Side-chain replacements in a minibinder against a Ruminococcus KNR4-like protein

The binder covers a surface made of strands, loops and a small stretch of helix, where acidic side chains lie among nonpolar ones and glycines expose the backbone. This surface belongs to a KNR4-like cell wall assembly/cell proliferation coordinating protein from Ruminococcus, possibly a single domain of it.

Target sequence: MDIIDAIRKKYGGNIKLCSPLDDERYEQAKKIMPEELAELLRISNGILETMPHPKTGEIMDIYYIVDPFDDILSETERYHEVHGGEGVAFAGNGAGDSYVLKPDGRIFLMDYIDNDEEFCAESLSAFFE

Starting binder, 63 residues: SPYHILIKRNVSDPAIEKRLIIALKQLLRAAKNGASREELEAIADEIREEFGDDVQIYVRPNP

The predicted pose of the binder on its target:
């Protein structure tokens, strides 16, 4: 199952894809992140979770499940300023934490208040299972 | 946890944002620890009361 299909299944179809990352930015992405994440952004530069509005039923674009490249860049800079290790901050939980993809493919949740990381998943594909 | 929490923050003041983030992490911890939907909504209501339009919170059942 490809990663977009896995994300769609995990969120019950409540996702919205974004425009693909352009070629110039894709070359930049490959230099700073594992290829699997760069390839995901090349398909969709960010992925949104959607929900029906509680009162009107209109579909809302609410939250990034995967941040767009520019937000990944800024959140990764923030991560490195606070935490001296390697990794790419590719998503958040809405409460200020970052999900960080390490060079070995594992994913950790960075708590900036406690300056501590918690193991989350063995890989990007496992993260979306 | 059978629930996930969708959070959108609309705050530019760092002091307010820090207080909001701390409150939101308590909500997320309650969800991780298996709190009922009723308990999660009660915590979310306390946050909505304190922070108003600075935050939108949705408690959703996992698919």
């Amino acid at each position: 199952m490809d990663i977009i299909d896995a994300i769609r299944k995990k969120y019950g179809g409540n996702i919205k894809l974004c425009s693909p990352l352009d070629d110039e930015r894709y070359e930049q992405a490959k230099k700073i992140m594992p290829e699997e994440l760069a390839e995901l952004l090349r398909i969709s530069n960010g992925i949104l979770e959607t929900m029906p509005h509680p009162k009107t039923g209109e579909i809302m674009d609410i939250y990034y499940i995967v941040d767009p490249f520019d937000d990944i860049l800024s959140e990764t800079e923030r991560y490195h300023e606070v935490h001296g290790g390697e990794g790419v901050a590719f998503a958040g939980n809405g409460a200020g934490d970052s999900y960080v993809l390490k060079p070995d493919g594992r994913i950790f949740l960075m708590d900036y208040i406690d300056n501590d990381e918690e193991f989350c998943a063995e890989s990007l594909s496992a993260f979306f299972e | 946890s059978p629930y996930h929490i969708l959070i959108k923050r609309n705050v530019s003041d760092p002091a307010i944002e820090k207080r909001l983030i701390i409150a939101l992490k308590q909500l997320l911890r309650a969800a991780k620890n298996g709190a009922s939907r009723e308990e999660l909504e009660a915590i979310a209501d306390e946050i909505r009361e304190e922070f108003g339009d600075d935050v939108q919170i949705y408690v959703r059942p996992n698919p």

All structures and effects on binding reported here are computed, not measured. Each trial makes replacements in the template, meaning the best design so far, and is compared with it.

Trial 1. Predicted affinity following L6H turns out far lower. In the template, the binder's loop residue L6 rests against target E49 and I62. With histidine there, the binder cannot be placed reliably. A polar ring may be a poor substitute for leucine beside the target's isoleucine.

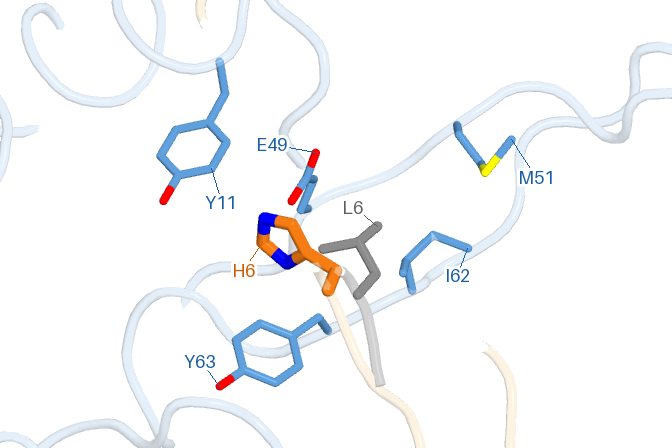
L6H near target E49, M51 and I62, with the old side chain gray, the new one orange and target residues blue. The close-ups each come from a single predicted structure, whose polar contacts are dashed; the text counts only contacts that most of the models share.

Trial 2. Given R9S and R60F, the binder is predicted to bind much more weakly. Its R9, on the first strand, hydrogen-bonds to the backbone of target G94. Its loop residue R60 forms a salt bridge with target E49, hydrogen-bonds to the T50 backbone and lies against M51. Neither new side chain has arginine's charge, but no dependable pose emerges and the two effects cannot be separated.

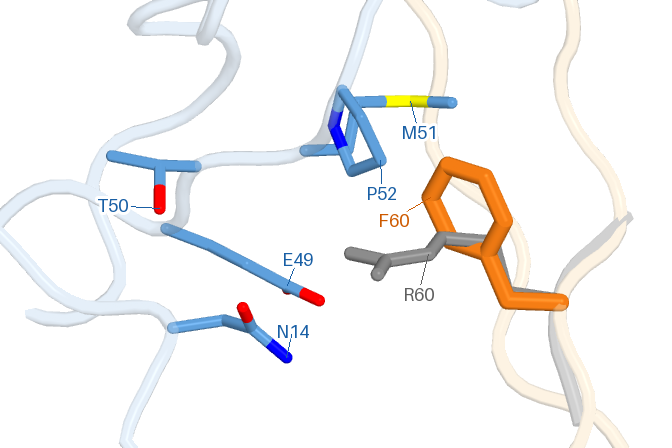
R60F laid onto the template's pose, near target E49, T50 and M51.

Trial 3. Computed binding strength for the L6N, R9E variant is far below the template's, and its position on the target is uncertain. Asparagine puts a polar group where leucine meets target E49 and I62. Glutamate cannot donate arginine's hydrogen bond to the target G94 backbone, and it brings negative charge to an acidic surface. Either could be responsible.

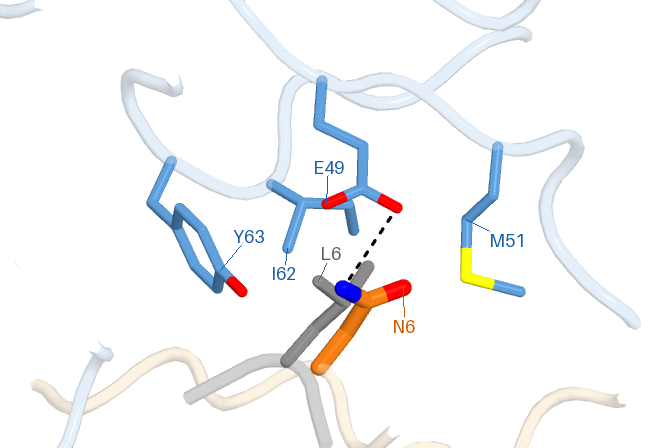
L6N near target E49, M51 and I62.

Trial 4. With I7F and R9N, predicted affinity is greatly diminished. On the binder's first strand, I7 sits against target G94 while R9 bonds to that glycine's backbone. The variant has no well-defined pose. Phenylalanine may be too bulky for this close approach, or asparagine too short to reach.

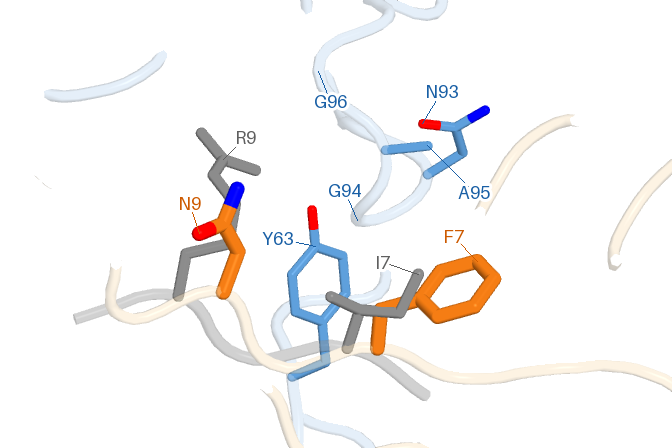
I7F and R9N near target N93, G94 and A95.

Trial 5. Modelled affinity following L6Y comes out far lower. The tyrosine hydrogen-bonds to target E49 and contacts Y63, giving up leucine's contact with I62. Binder K8 reaches target D61 and I62, but binder H4, L28 and P63 lose their respective contacts with target E49, N93 and Y11. The large ring seems to shift the binder, at a cost the new hydrogen bond does not repay.

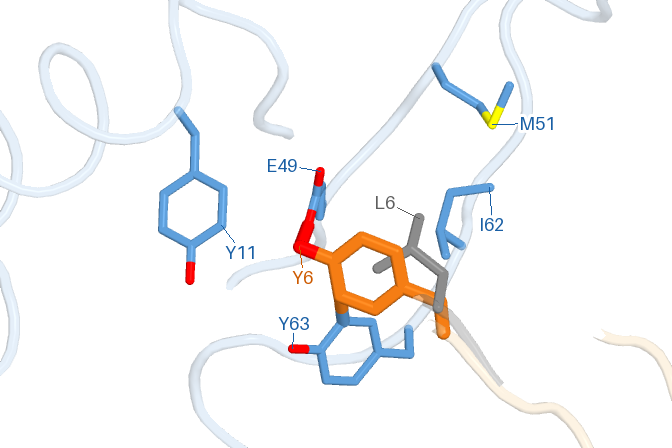
L6Y near target E49, I62 and Y63.

Trial 6. Given K25R, the binder is expected to bind far less well. K25, on its first helix, forms salt bridges with target D97 and D111 and lies along I113. Arginine keeps the charge, yet no reliable pose results. Charge alone appears insufficient, perhaps because the broad guanidinium group fits less well than lysine's compact tip.

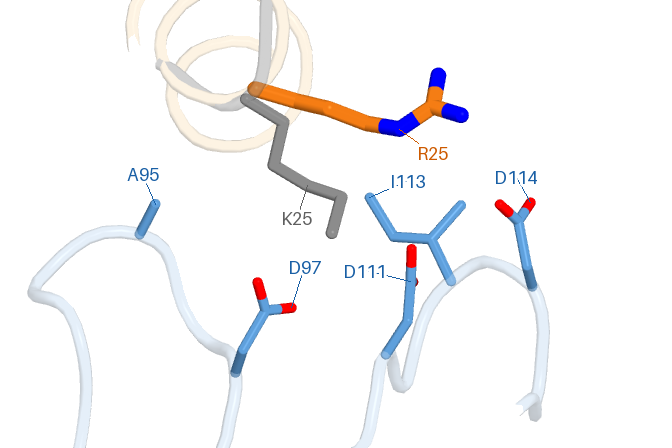
K25R laid onto the template's pose, near target D97, D111 and I113.

Trial 7. Predicted binding strength for the L28Q, R60A variant is lower than the template's. On the binder's helix, glutamine turns leucine's packing against target N93 into hydrogen bonds with its side chain and backbone. Alanine loses arginine's contacts with target E49, T50 and M51. That loss may outweigh the new bonds, although the glutamine could itself be unfavorable.

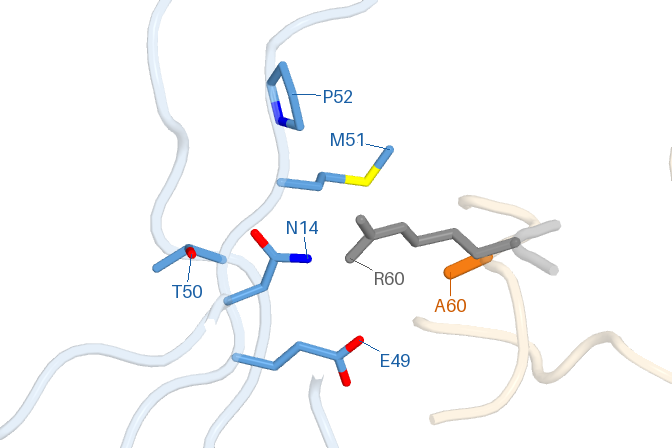
R60A near target E49, T50 and M51.

Trial 8. K8V leaves computed affinity reduced. K8, on the binder's first strand, has no persistent target contact in this template, and valine only grazes target I62. The contacts do not explain the decline, though losing a positive charge near an acidic surface might contribute.

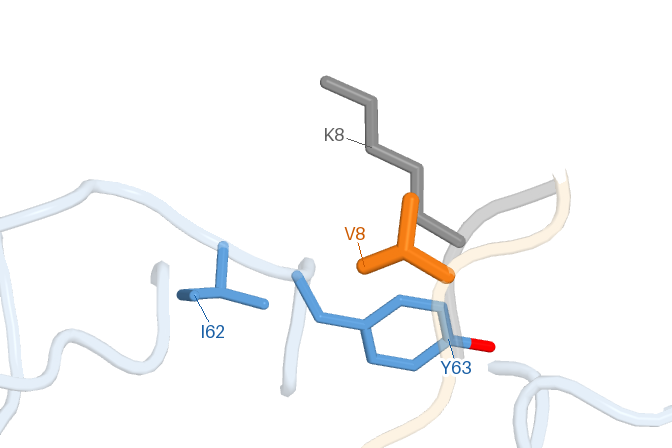
K8V near target I62 and Y63.

Trial 9. Predicted affinity following K18H and Y58F turns out higher. On the binder's helix, H18 reaches target I113, where lysine had no steady contact. In a binder loop, F58 keeps tyrosine's contacts with target M51 and M60 and adds P54, a nonpolar group that plausibly suits a ring without a hydroxyl. Binder K8 gains a hydrogen bond to the target D61 backbone, while binder R60 loses its bonds to E49 and T50. Neither replacement can be credited alone, and both enter the template.

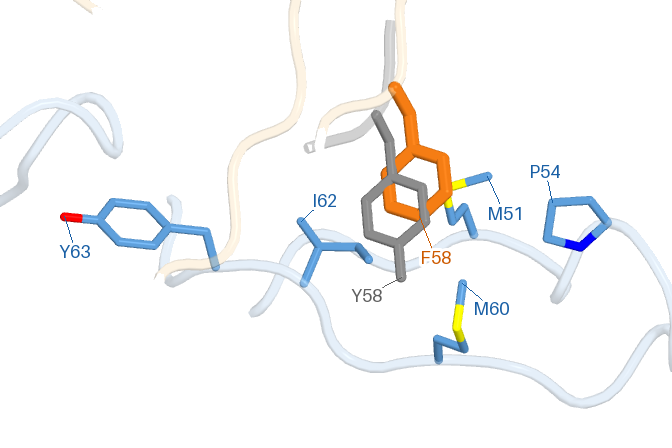
Y58F near target M51, P54 and M60.

Trial 10. Given H4R and R60L, the binder is predicted to bind less well. In the binder's opening loop, arginine converts histidine's hydrogen bond with target E49 into a salt bridge, while L60 touches target M51 as R60 does. Binder L6 gains target Y63, but binder L28 loses N93 and binder P63 loses Y11 and G12. These more distant losses may outweigh the salt bridge.

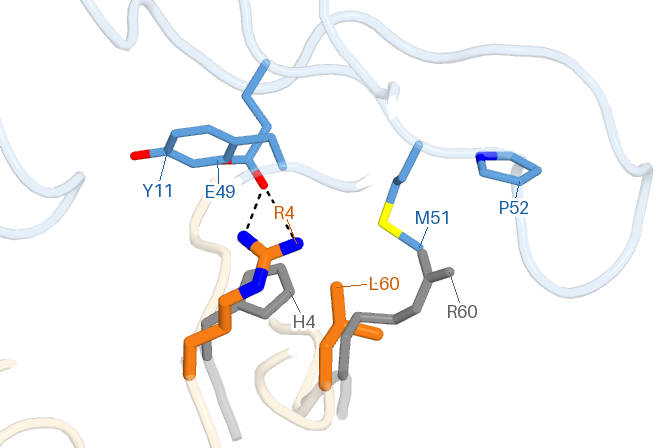
H4R and R60L near target Y11, E49 and M51.

Trial 11. Modelled binding strength for the K25I variant falls far below the template's, with no trustworthy pose. Isoleucine could in principle pack against target I113, but it cannot replace lysine's salt bridges to D97 and D111. Together with K25R, this suggests that the site needs both lysine's charge and its shape.

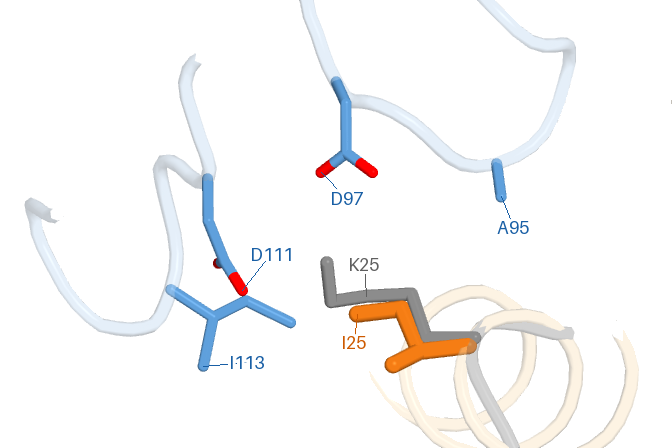
K25I laid onto the template's pose, near target D97, D111 and I113.

Trial 12. With L6P, predicted affinity is improved. Leucine in this template touches target E49, M51 and I62, and proline keeps E49 and M51. Binder K8 gains target M60 and I62, and binder Q56 gains M60, while binder F58 loses M60 and binder P63 loses Y11. Unlike histidine, asparagine or tyrosine, proline is both compact and nonpolar, and it may steady the loop. L6P is carried forward.

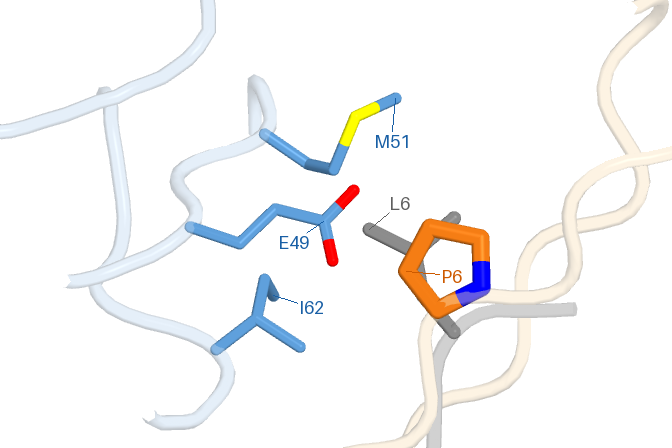
L6P near target E49, M51 and I62.

Trial 13. Computed affinity following I21H and D54E is about unchanged. On the binder's helix, I21 touches target A95, whereas histidine also reaches G96, D97 and I113 and hydrogen-bonds to D97. Binder position 54 stays clear of the target with either side chain. Binder R9 gains target A95 and binder I22 gains I113, but binder H4 loses packing on Y11 and E49, and binder P6 loses M51. Gains and losses may cancel, and the template stays as it is.

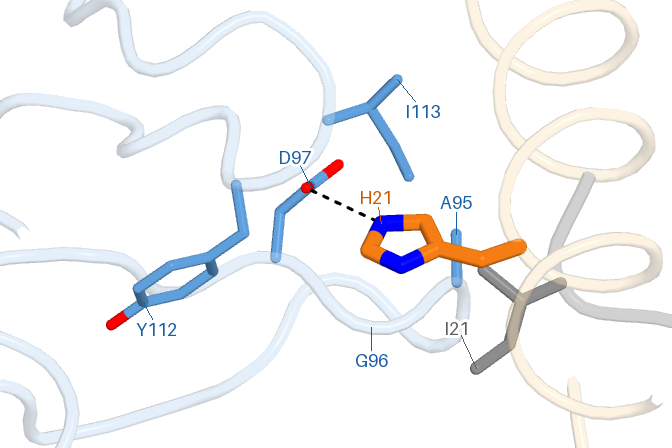
I21H near target A95, G96, D97 and I113.

Trial 14. Given H4P and Q56M, the binder is expected to bind much more weakly. Proline keeps histidine's contact with target Y11 but loses the packing and hydrogen bond with E49. On the binder's second strand, methionine keeps glutamine's contact with target M60 and adds P54. Binder R60 trades target M51 for a salt bridge with E49, binder H18 regains I113, and binder P63 loses K10. Losing histidine's hold on E49 is a plausible cause, but it is not tested alone.

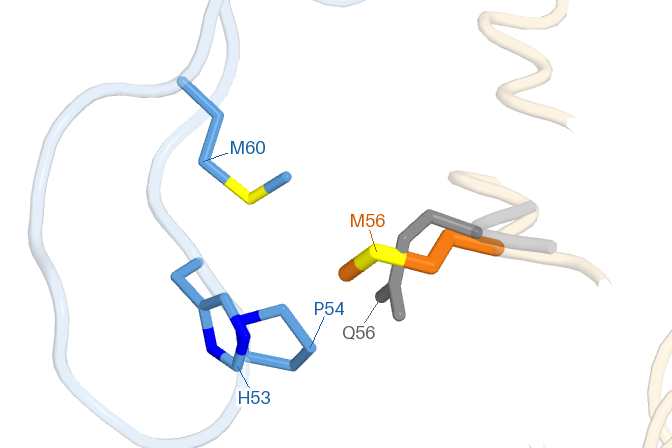
Q56M near target H53, P54 and M60.

Trial 15. Predicted binding strength for the R29K, Q56A variant is roughly level with the template's. On the binder's helix, lysine loses the salt bridges that R29 makes with target D111 and D114. Alanine only brushes target M60, against which glutamine packs. These contacts appear dispensable, at least in this combination, and neither replacement is kept.

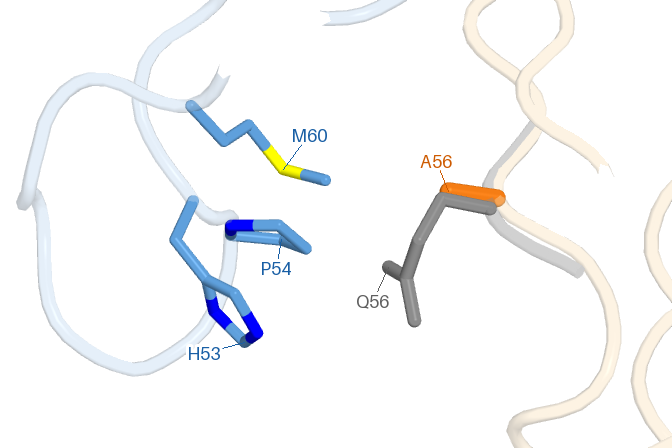
Q56A near target H53, P54 and M60.

Trial 16. With I21H and I57V, modelled affinity is improved. Histidine again extends the contact with target A95 to G96, D97 and I113, donating a hydrogen bond to D97 that isoleucine cannot. Position 57, on the binder's second strand, has no lasting target contact before or after. Binder R9 moves its backbone hydrogen bond from target G94 to A95, and binder P6 gains I62, while binder H4 loses Y11 and binder K8 loses M60. Since I21H gives no gain alongside D54E, its partner replacement seems to matter, perhaps through the binder's own fold. Both are carried forward.

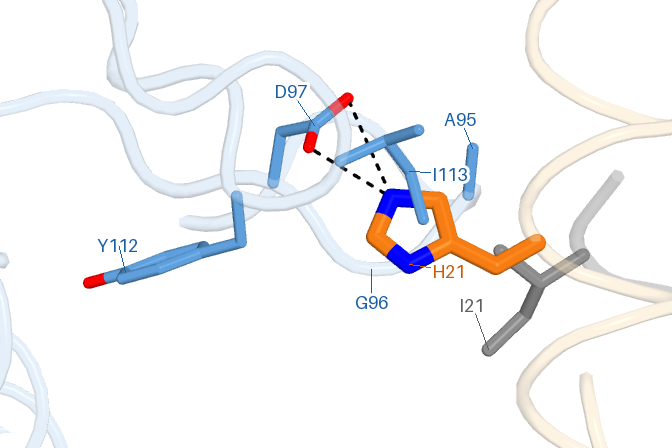
I21H near target A95, G96, D97 and I113.

Trial 17. Predicted affinity following K8Q turns out lower. Glutamine preserves lysine's hydrogen bond to the target D61 backbone and its packing on I62. Binder R60 regains a salt bridge with target E49, and binder P6 loses M51. These small shifts offer no clear explanation, but K8Q, like K8V, removes a positive charge near acidic target residues.

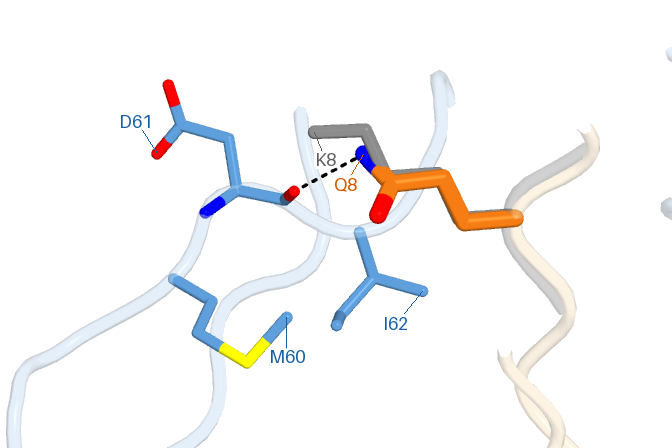
K8Q near target M60, D61 and I62.

The best design is that of trial 16, carrying L6P, K18H, I21H, I57V and Y58F. It is predicted to bind far better than the starting binder, and its interface is modelled with confidence.

Final binder: SPYHIPIKRNVSDPAIEHRLHIALKQLLRAAKNGASREELEAIADEIREEFGDDVQVFVRPNP

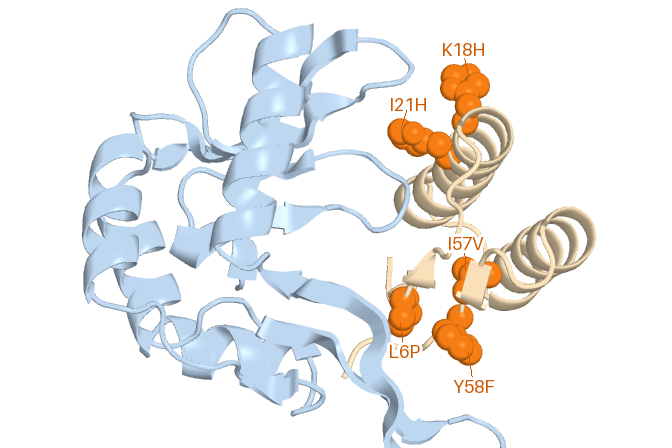
The final complex, with the target pale blue, the binder pale orange and side chains that differ from the start as orange spheres.

On the target's strands, the predictions favor compact, nonpolar proline at binder position 6, against E49, M51 and I62, and lysine at 8, beside D61 and I62. The best design also places phenylalanine at 58, against target M51, P54, M60 and I62. It retains H4 as a hydrogen-bond partner for target E49, R60 against M51, and P63 against Y11 and G12, although none of these is tested alone.

Along the target's N93 to D97 loop, the favored design has I7 against G94, R9 bonded to the A95 backbone, L24 and L28 against A95 and N93, and H21 bonded to D97, accompanied by V57 in the binder's second strand. The neighboring acidic patch favors lysine specifically at binder position 25, which finally pairs with target D111 and D114 and lies along I113, while binder K32 pairs with target E118.

The predictions argue against polar or bulky side chains at binder position 6, neutral ones at 8, and arginine or isoleucine at 25. Changes at 4, 9 and 60 also fare poorly, though always in pairs. An added hydrogen bond or salt bridge is no guarantee of better predicted binding, especially when contacts elsewhere are lost.